The starting design was a 122-residue nanobody that lay with its CDR3 along a strand of its target, a DUF1883 domain-containing protein.

Target sequence: MSEKSFVEYAWDFLERGSVLVVTLSGPANLRLMDPENFAAYQDGEQHKFHGGLARRAPYRIKVPRSGPWYLAIDLDGLGTRGVRHSVDVQEPVKFEP

Starting nanobody: EVQLVESGGGLVQPGRSLTLSCAASGFTFEFSYMGWYRQAPGKQRELVALIFVRRTNYADSVKGRFTISRDNAKNSIYLQMNSLRPEDTALYYCAKIEGYVNGDPNGGKYYWGQGTQVTVSS

Computed backbone of the complex, before any changes:
Amino acid sequence: MSEKSFVEYAWDFLERGSVLVVTLSGPANLRLMDPENFAAYQDGEQHKFHGGLARRAPYRIKVPRSGPWYLAIDLDGLGTRGVRHSVDVQEPVKFEP
Amino acid sequence: EVQLVESGGGLVQPGRSLTLSCAASGFTFEFSYMGWYRQAPGKQRELVALIFVRRTNYADSVKGRFTISRDNAKNSIYLQMNSLRPEDTALYYCAKIEGYVNGDPNGGKYYWGQGTQVTVSS
């Protein structure tokens, strides 16, 4: 079995407007993907994602639609190893009448 | 409420096969990250297999002998266990995984069934 080249977090549901707060010990690529794009990413195929290269912590990613979401953290193109990570999910701000 | 119910465990001789089932409810099954874990007496719970959609991952000790599969119509995952060995004896748990997915049961948010016992003995 090939070694896994990315760290993954999975949620079968996140509400639109939730914010993923990612803490990193160094630079990393953050890719928040829906199920179709995450499957493509795992297969090494073209995919779309939200996020990007994070150079500072915390990095915040807003969930654009309610539904299942997957966050990949990888070091592709960065030449570094062993980045520590954690993710907190903040729920959307709600208005009360 | 997340519910996971394992079945199919039993006593079998070495070299034989067994199929475990896990019926799931209370969550969106199709896109959930799920797996099988096992715990032998006096040991920590360890990864056996993971499945996401069609992607699978296996512990080195079971590769080539065990196969995880998923049936979305039945909201179930399965573990086909072939060529069973005495060291496969354990309580087998179905898991739903949320958050960090690395195979370590302490690394993310895990939902567990009650387990089904598999005993491989002469």

Numbering is sequential along each chain, without an antibody scheme. In CDR3, Gly99 and Val101 made backbone hydrogen bonds with the target's Ala10 and Glu8, while CDR1 and CDR2 set aromatic rings against a neighbouring patch around its Pro35, Phe38 and Tyr70. All structures and binding effects here are computed estimates that only experiment could confirm. Each mutant was built on, and compared with, the best design so far, called the parent sequence.

The first mutant was Glu98→Met + Tyr100→Leu, in CDR3. Glu98 had rested on the target's Trp11, near the like-charged Asp12, and Tyr100 on its Val7, Tyr9 and His85. Scoring suggested poorer binding. The mutant could not be placed reliably, and the two effects could not be separated.

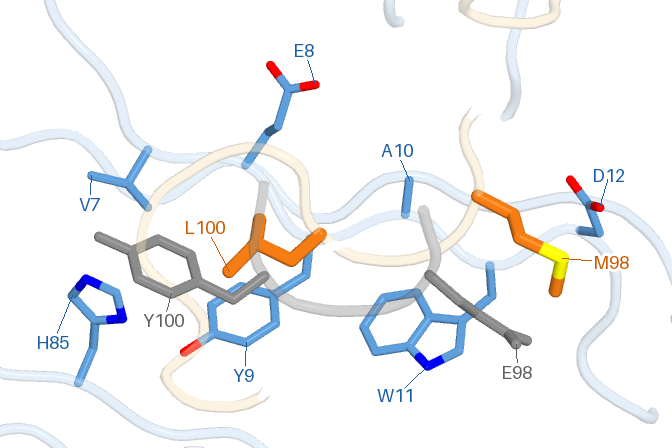
Glu98→Met + Tyr100→Leu, with old side chains gray, new ones orange, and target residues Val7 to Asp12 and His85 blue. Dashes in these pictures mark polar contacts in a single prediction; only those that persist from model to model count as bonds in the text.

Tyr100→Ile changed only the ring covering the target's Val7, Tyr9 and His85. By the model's reckoning, this was a weaker binder than the parent sequence. Its pose was uncertain, but a short, branched side chain probably could not match tyrosine's flat contact with an aromatic patch.

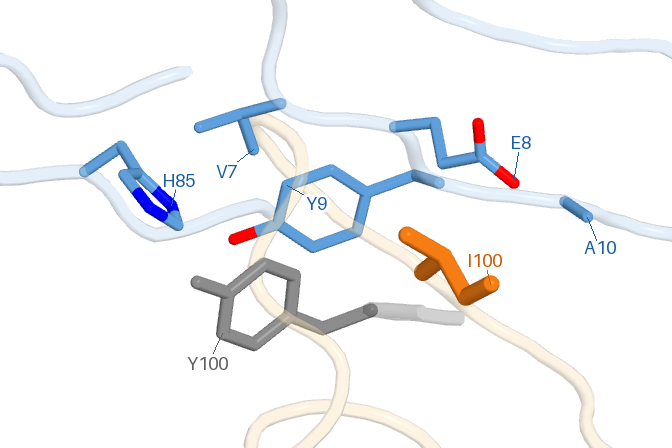
Tyr100→Ile, laid onto the parent's pose, by target Val7, Tyr9 and His85.

Phe31→Asn replaced a CDR1 residue that lay against the target's Pro35 and Pro68 and hydrogen-bonded through its backbone to Tyr70. It seemed to diminish predicted affinity sharply, and no dependable pose emerged. Aromatic rings stack well on prolines, and a small polar amide was presumably a poor substitute.

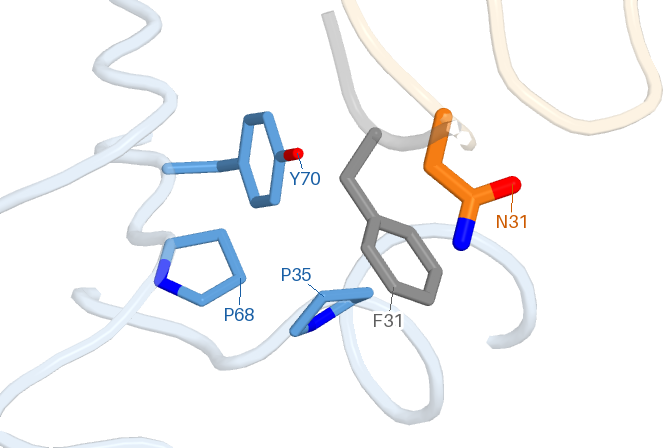
Phe31→Asn, laid onto the parent's pose, by target Pro35, Pro68 and Tyr70.

Next door, Ser32→Ala removed the hydroxyl from a residue that only grazed the target's Asp12. It was predicted to enhance affinity greatly, and this mutant became the parent sequence. Ala32 packed against Asp12, although binder Arg55 lost its hydrogen bond to the target's Gln42 backbone and Val101 its packing on Glu8. Perhaps the hydroxyl had been costly to bury, and a methyl let the loop sit closer.

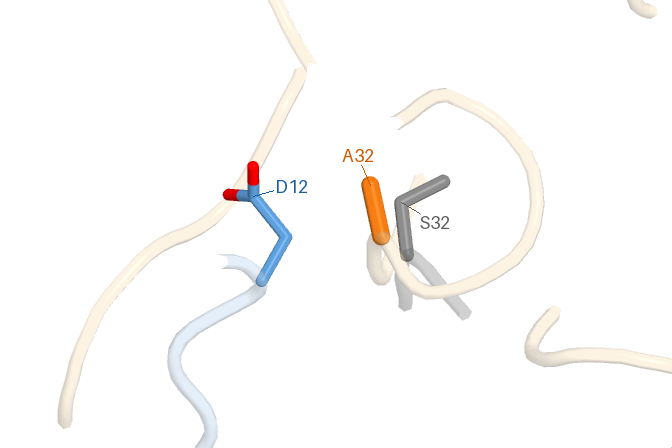
Ser32→Ala beside target Asp12.

Gly99→Ile added a side chain where CDR3 paired with the backbone of the target's Ala10. Scoring suggested much poorer binding, with no well-defined pose. The close approach of the two backbones probably left little room for a side chain.

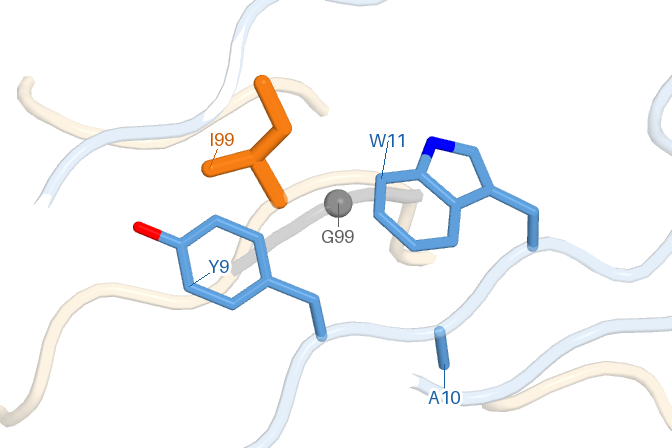
Gly99→Ile, laid onto the parent's pose, by target Tyr9, Ala10 and Trp11.

Lys96→Asn replaced the CDR3 residue that formed a salt bridge with the target's Asp12. The model rated it a far weaker binder than the parent sequence and could not settle its position. Short and neutral, asparagine likely lacked both the reach and the charge that suited Asp12.

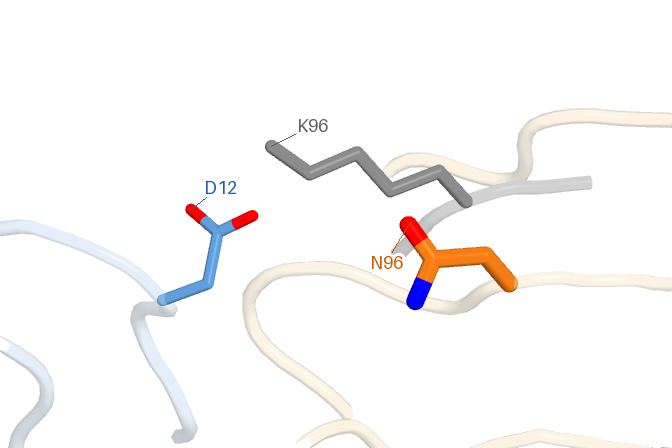
Lys96→Asn beside target Asp12.

Thr28→Asn + Gly103→Phe altered CDR1 and CDR3. Thr28 had hydrogen-bonded through its backbone to the target's Asp12, while Gly103 had no lasting contact. The pair seemed to enhance computed affinity, and both were carried forward. Asn28 kept the bond, added another to Asp12's backbone and packed against that residue, while binder Val101 gained packing on the target's Glu8 and Tyr9. Phe103 found no consistent partner, so the contacts pointed to Asn28, though neither mutation was tested alone.

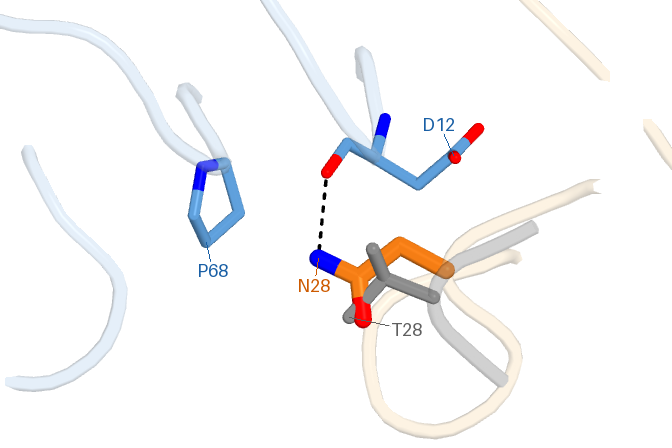
Thr28→Asn near target Asp12 and Pro68.

In CDR2, Phe52→Ile exchanged a ring that touched the target's Phe38 and Tyr70. Compared with the parent sequence, it was predicted to reduce affinity. Ile52 reached only Tyr70, and binder Arg55 lost a hydrogen bond to the target's Gln42. Either loss may have contributed.

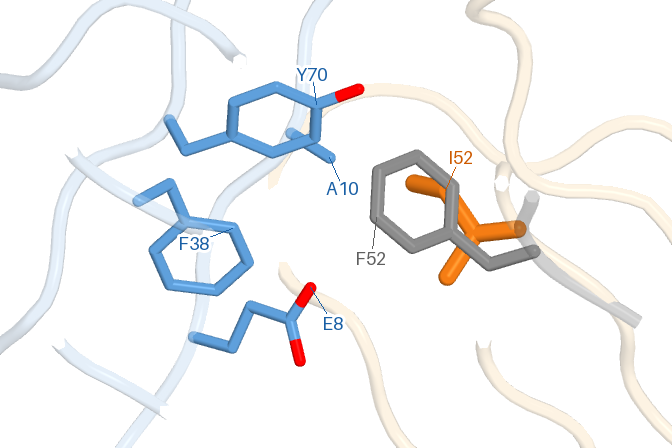
Phe52→Ile near target Phe38 and Tyr70.

Lys96→Asn + Gly99→Met + Val101→His changed the CDR3 residues that salt-bridged to the target's Asp12 and paired with its Ala10 and Glu8, with Val101 also packing on Glu8 and Tyr9. Scoring suggested far poorer binding. No reliable pose was found, as with the single mutations at 96 and 99, so the effect of His101 remained unknown.

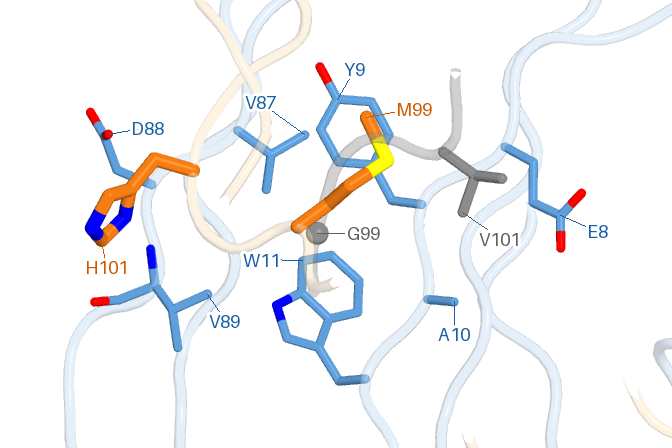
Gly99→Met + Val101→His, laid onto the parent's pose, by target Glu8 to Trp11 and Val87 to Val89.

Lys96→His + Tyr100→Trp altered the salt-bridge partner of the target's Asp12 and enlarged the ring over its Val7, Tyr9 and His85. By the model's reckoning, this was a much weaker binder, with an unresolved pose. Histidine is mostly neutral, so lost charge could have sufficed, whether or not the tryptophan fitted.

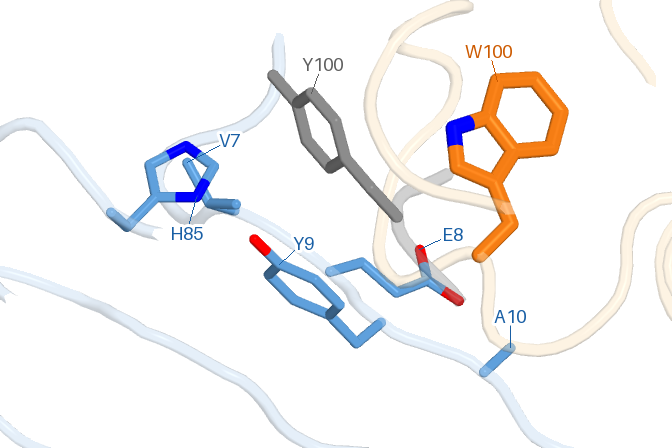
Tyr100→Trp, laid onto the parent's pose, by target Val7, Tyr9 and His85.

Next came Phe31→Trp + Phe52→Asn + Thr56→Ile. Phe31 had touched the target's Asp12, Pro35 and Pro68 and bonded to Tyr70, Phe52 had lain on Phe38 and Tyr70, and Thr56, in CDR2, had no regular partner. The combination seemed to enhance modelled affinity and became the parent sequence. Trp31 kept the packing without the backbone bond, Asn52 merely brushed Tyr70, and Ile56 stayed unengaged. Binder Arg54 gained contact with the target's Ala39, while Arg55 let go of Gln42. The broader indole may have outweighed those losses, but the contacts did not clearly explain the gain.

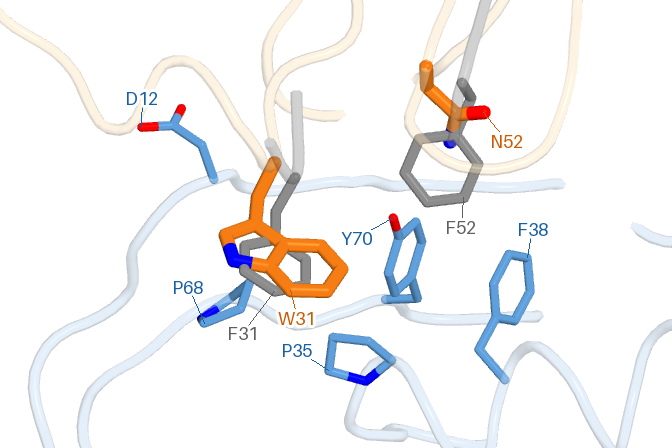
Phe31→Trp + Phe52→Asn among target Asp12, Pro35, Phe38, Pro68 and Tyr70.

Ala32→His + Glu98→Asn + Tyr100→Val replaced residues lying, respectively, on the target's Asp12, its Trp11 and its patch around Tyr9. It was predicted to reduce affinity severely, and the nanobody could not be positioned with confidence. Crowding at 32 and the missing ring at 100 were both plausible causes.

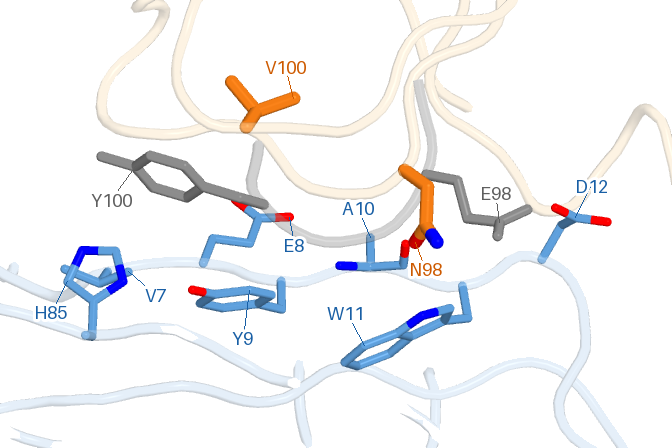
Glu98→Asn + Tyr100→Val, laid onto the parent's pose, by target Val7 to Asp12 and His85.

Trp31→Gln + Tyr33→Val exchanged two CDR1 aromatics. Trp31 had covered the target's Asp12, Pro35 and Pro68, while Tyr33 had hydrogen-bonded to Glu8 and leaned on it and Ala10. Scoring suggested much poorer binding. Gln31 lost Pro35, Val33 touched only Tyr70, and Val101 left the target's Tyr9. New contacts from binder Asn52 to Glu8 and Arg55 to Gln42 apparently could not replace the rings.

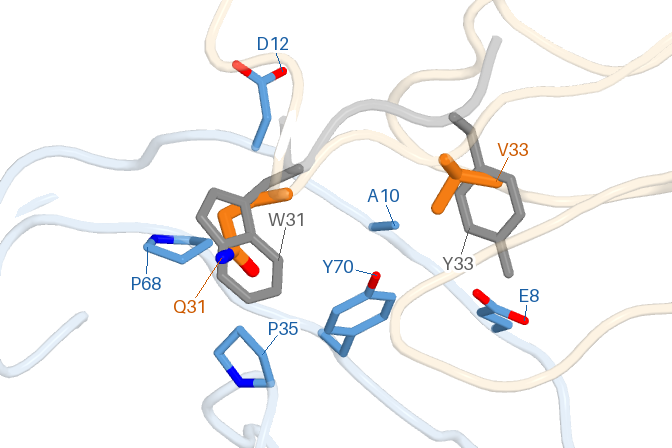
Trp31→Gln + Tyr33→Val among target Glu8, Ala10, Asp12, Pro35, Pro68 and Tyr70.

Asn28→Thr + Gly99→Phe restored threonine where asparagine held the target's Asp12, and put a ring on the backbone partner of Ala10. The model judged it a far weaker binder than the parent sequence. The nanobody shifted: Phe99 met the target's Trp11, Tyr33 traded its Glu8 bond for contacts with Trp11 and Asp12, Thr28 and Ala32 came off Asp12, and Trp31 left Pro35. Since threonine had been accommodated earlier, bulk at 99 was the likelier cause.

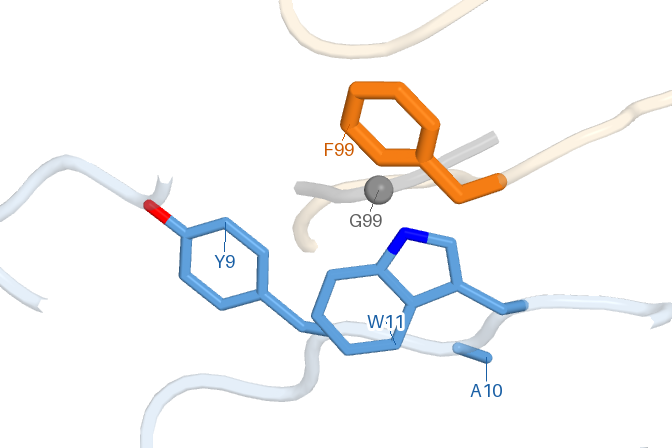
Gly99→Phe beside target Tyr9, Ala10 and Trp11.

Tyr33→Arg + Val53→Ile + Glu98→Asp involved all three loops. Tyr33 had engaged the target's Glu8 and Ala10, Val53 had skimmed Tyr70, and Glu98 had rested on Trp11. The set seemed to diminish predicted affinity greatly. Arg33 salt-bridged to Glu8, binder Asn52 also bonded to it, and Ile53 packed against Tyr70, while Asp98 stayed on Trp11 near Asp12. Val101, however, lost its packing and its backbone bond to Glu8, suggesting that the strand pairing mattered more than the new charge pair.

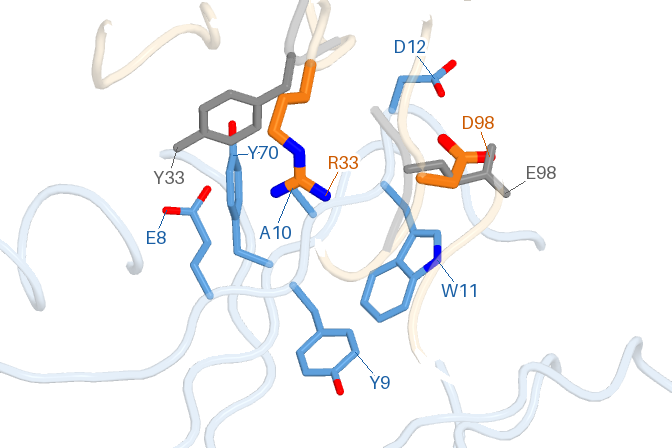
Tyr33→Arg + Glu98→Asp by target Glu8 to Asp12 and Tyr70.

Trp31→Phe + Gly99→Ala shrank the ring on the target's Asp12, Pro35 and Pro68 and added a methyl opposite Ala10. Compared with the parent sequence, it was predicted to reduce affinity sharply. The pose moved, with Ala99 touching Tyr9 instead of bonding to Ala10, Ala32 leaving Asp12 and Glu98 leaving Trp11. Phe31 regained its backbone bond to Tyr70, and CDR2 picked up contacts with Tyr70 and Gln42. Even a methyl at 99 appeared to disturb the pairing, although the smaller ring may have shared the cost.

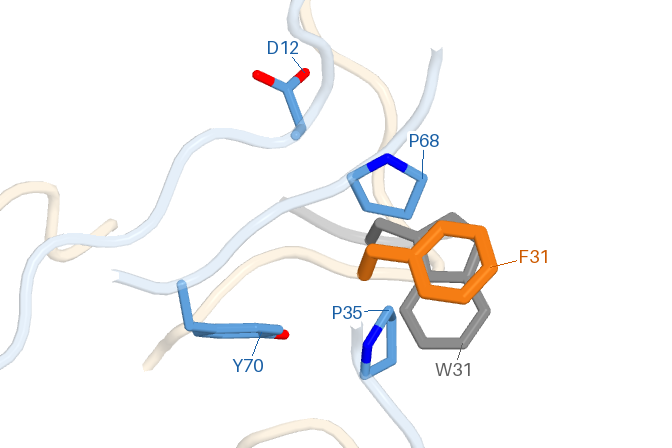
Trp31→Phe among target Asp12, Pro35, Pro68 and Tyr70.

The best design of the series carried Thr28→Asn + Phe31→Trp + Ser32→Ala + Phe52→Asn + Thr56→Ile + Gly103→Phe. It had a confidently modelled interface and was predicted to bind far better than the start.

Its sequence: EVQLVESGGGLVQPGRSLTLSCAASGFNFEWAYMGWYRQAPGKQRELVALINVRRINYADSVKGRFTISRDNAKNSIYLQMNSLRPEDTALYYCAKIEGYVNFDPNGGKYYWGQGTQVTVSS

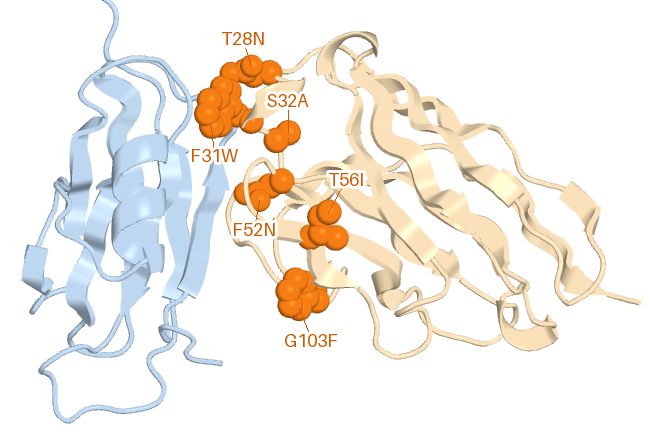
The final complex, with the target pale blue, the nanobody pale orange and side chains that differ from the start as orange spheres.

Overall, the predictions favored a binder whose CDR3 paired with the target's strand from Glu8 to Ala10, using glycine at 99, with Val101 alongside, Tyr100 over the target's Val7, Tyr9 and His85, and Tyr33 bonded to Glu8. Around the target's Asp12, they favored a positive lysine at 96, a small alanine at 32 and probably a hydrogen-bonding asparagine at 28. The target's Pro35 and Pro68 called for an aromatic ring at 31. CDR2 looked more negotiable: isoleucine at 52 fared worse than phenylalanine, yet the best design had asparagine there, with Arg54 touching the target's Ala39, bonding to Gln42 and salt-bridging to Asp43. The changes to avoid, by these predictions, were any side chain at 99, loss of the charge at 96, and non-aromatic residues at 31, 100 and probably 33.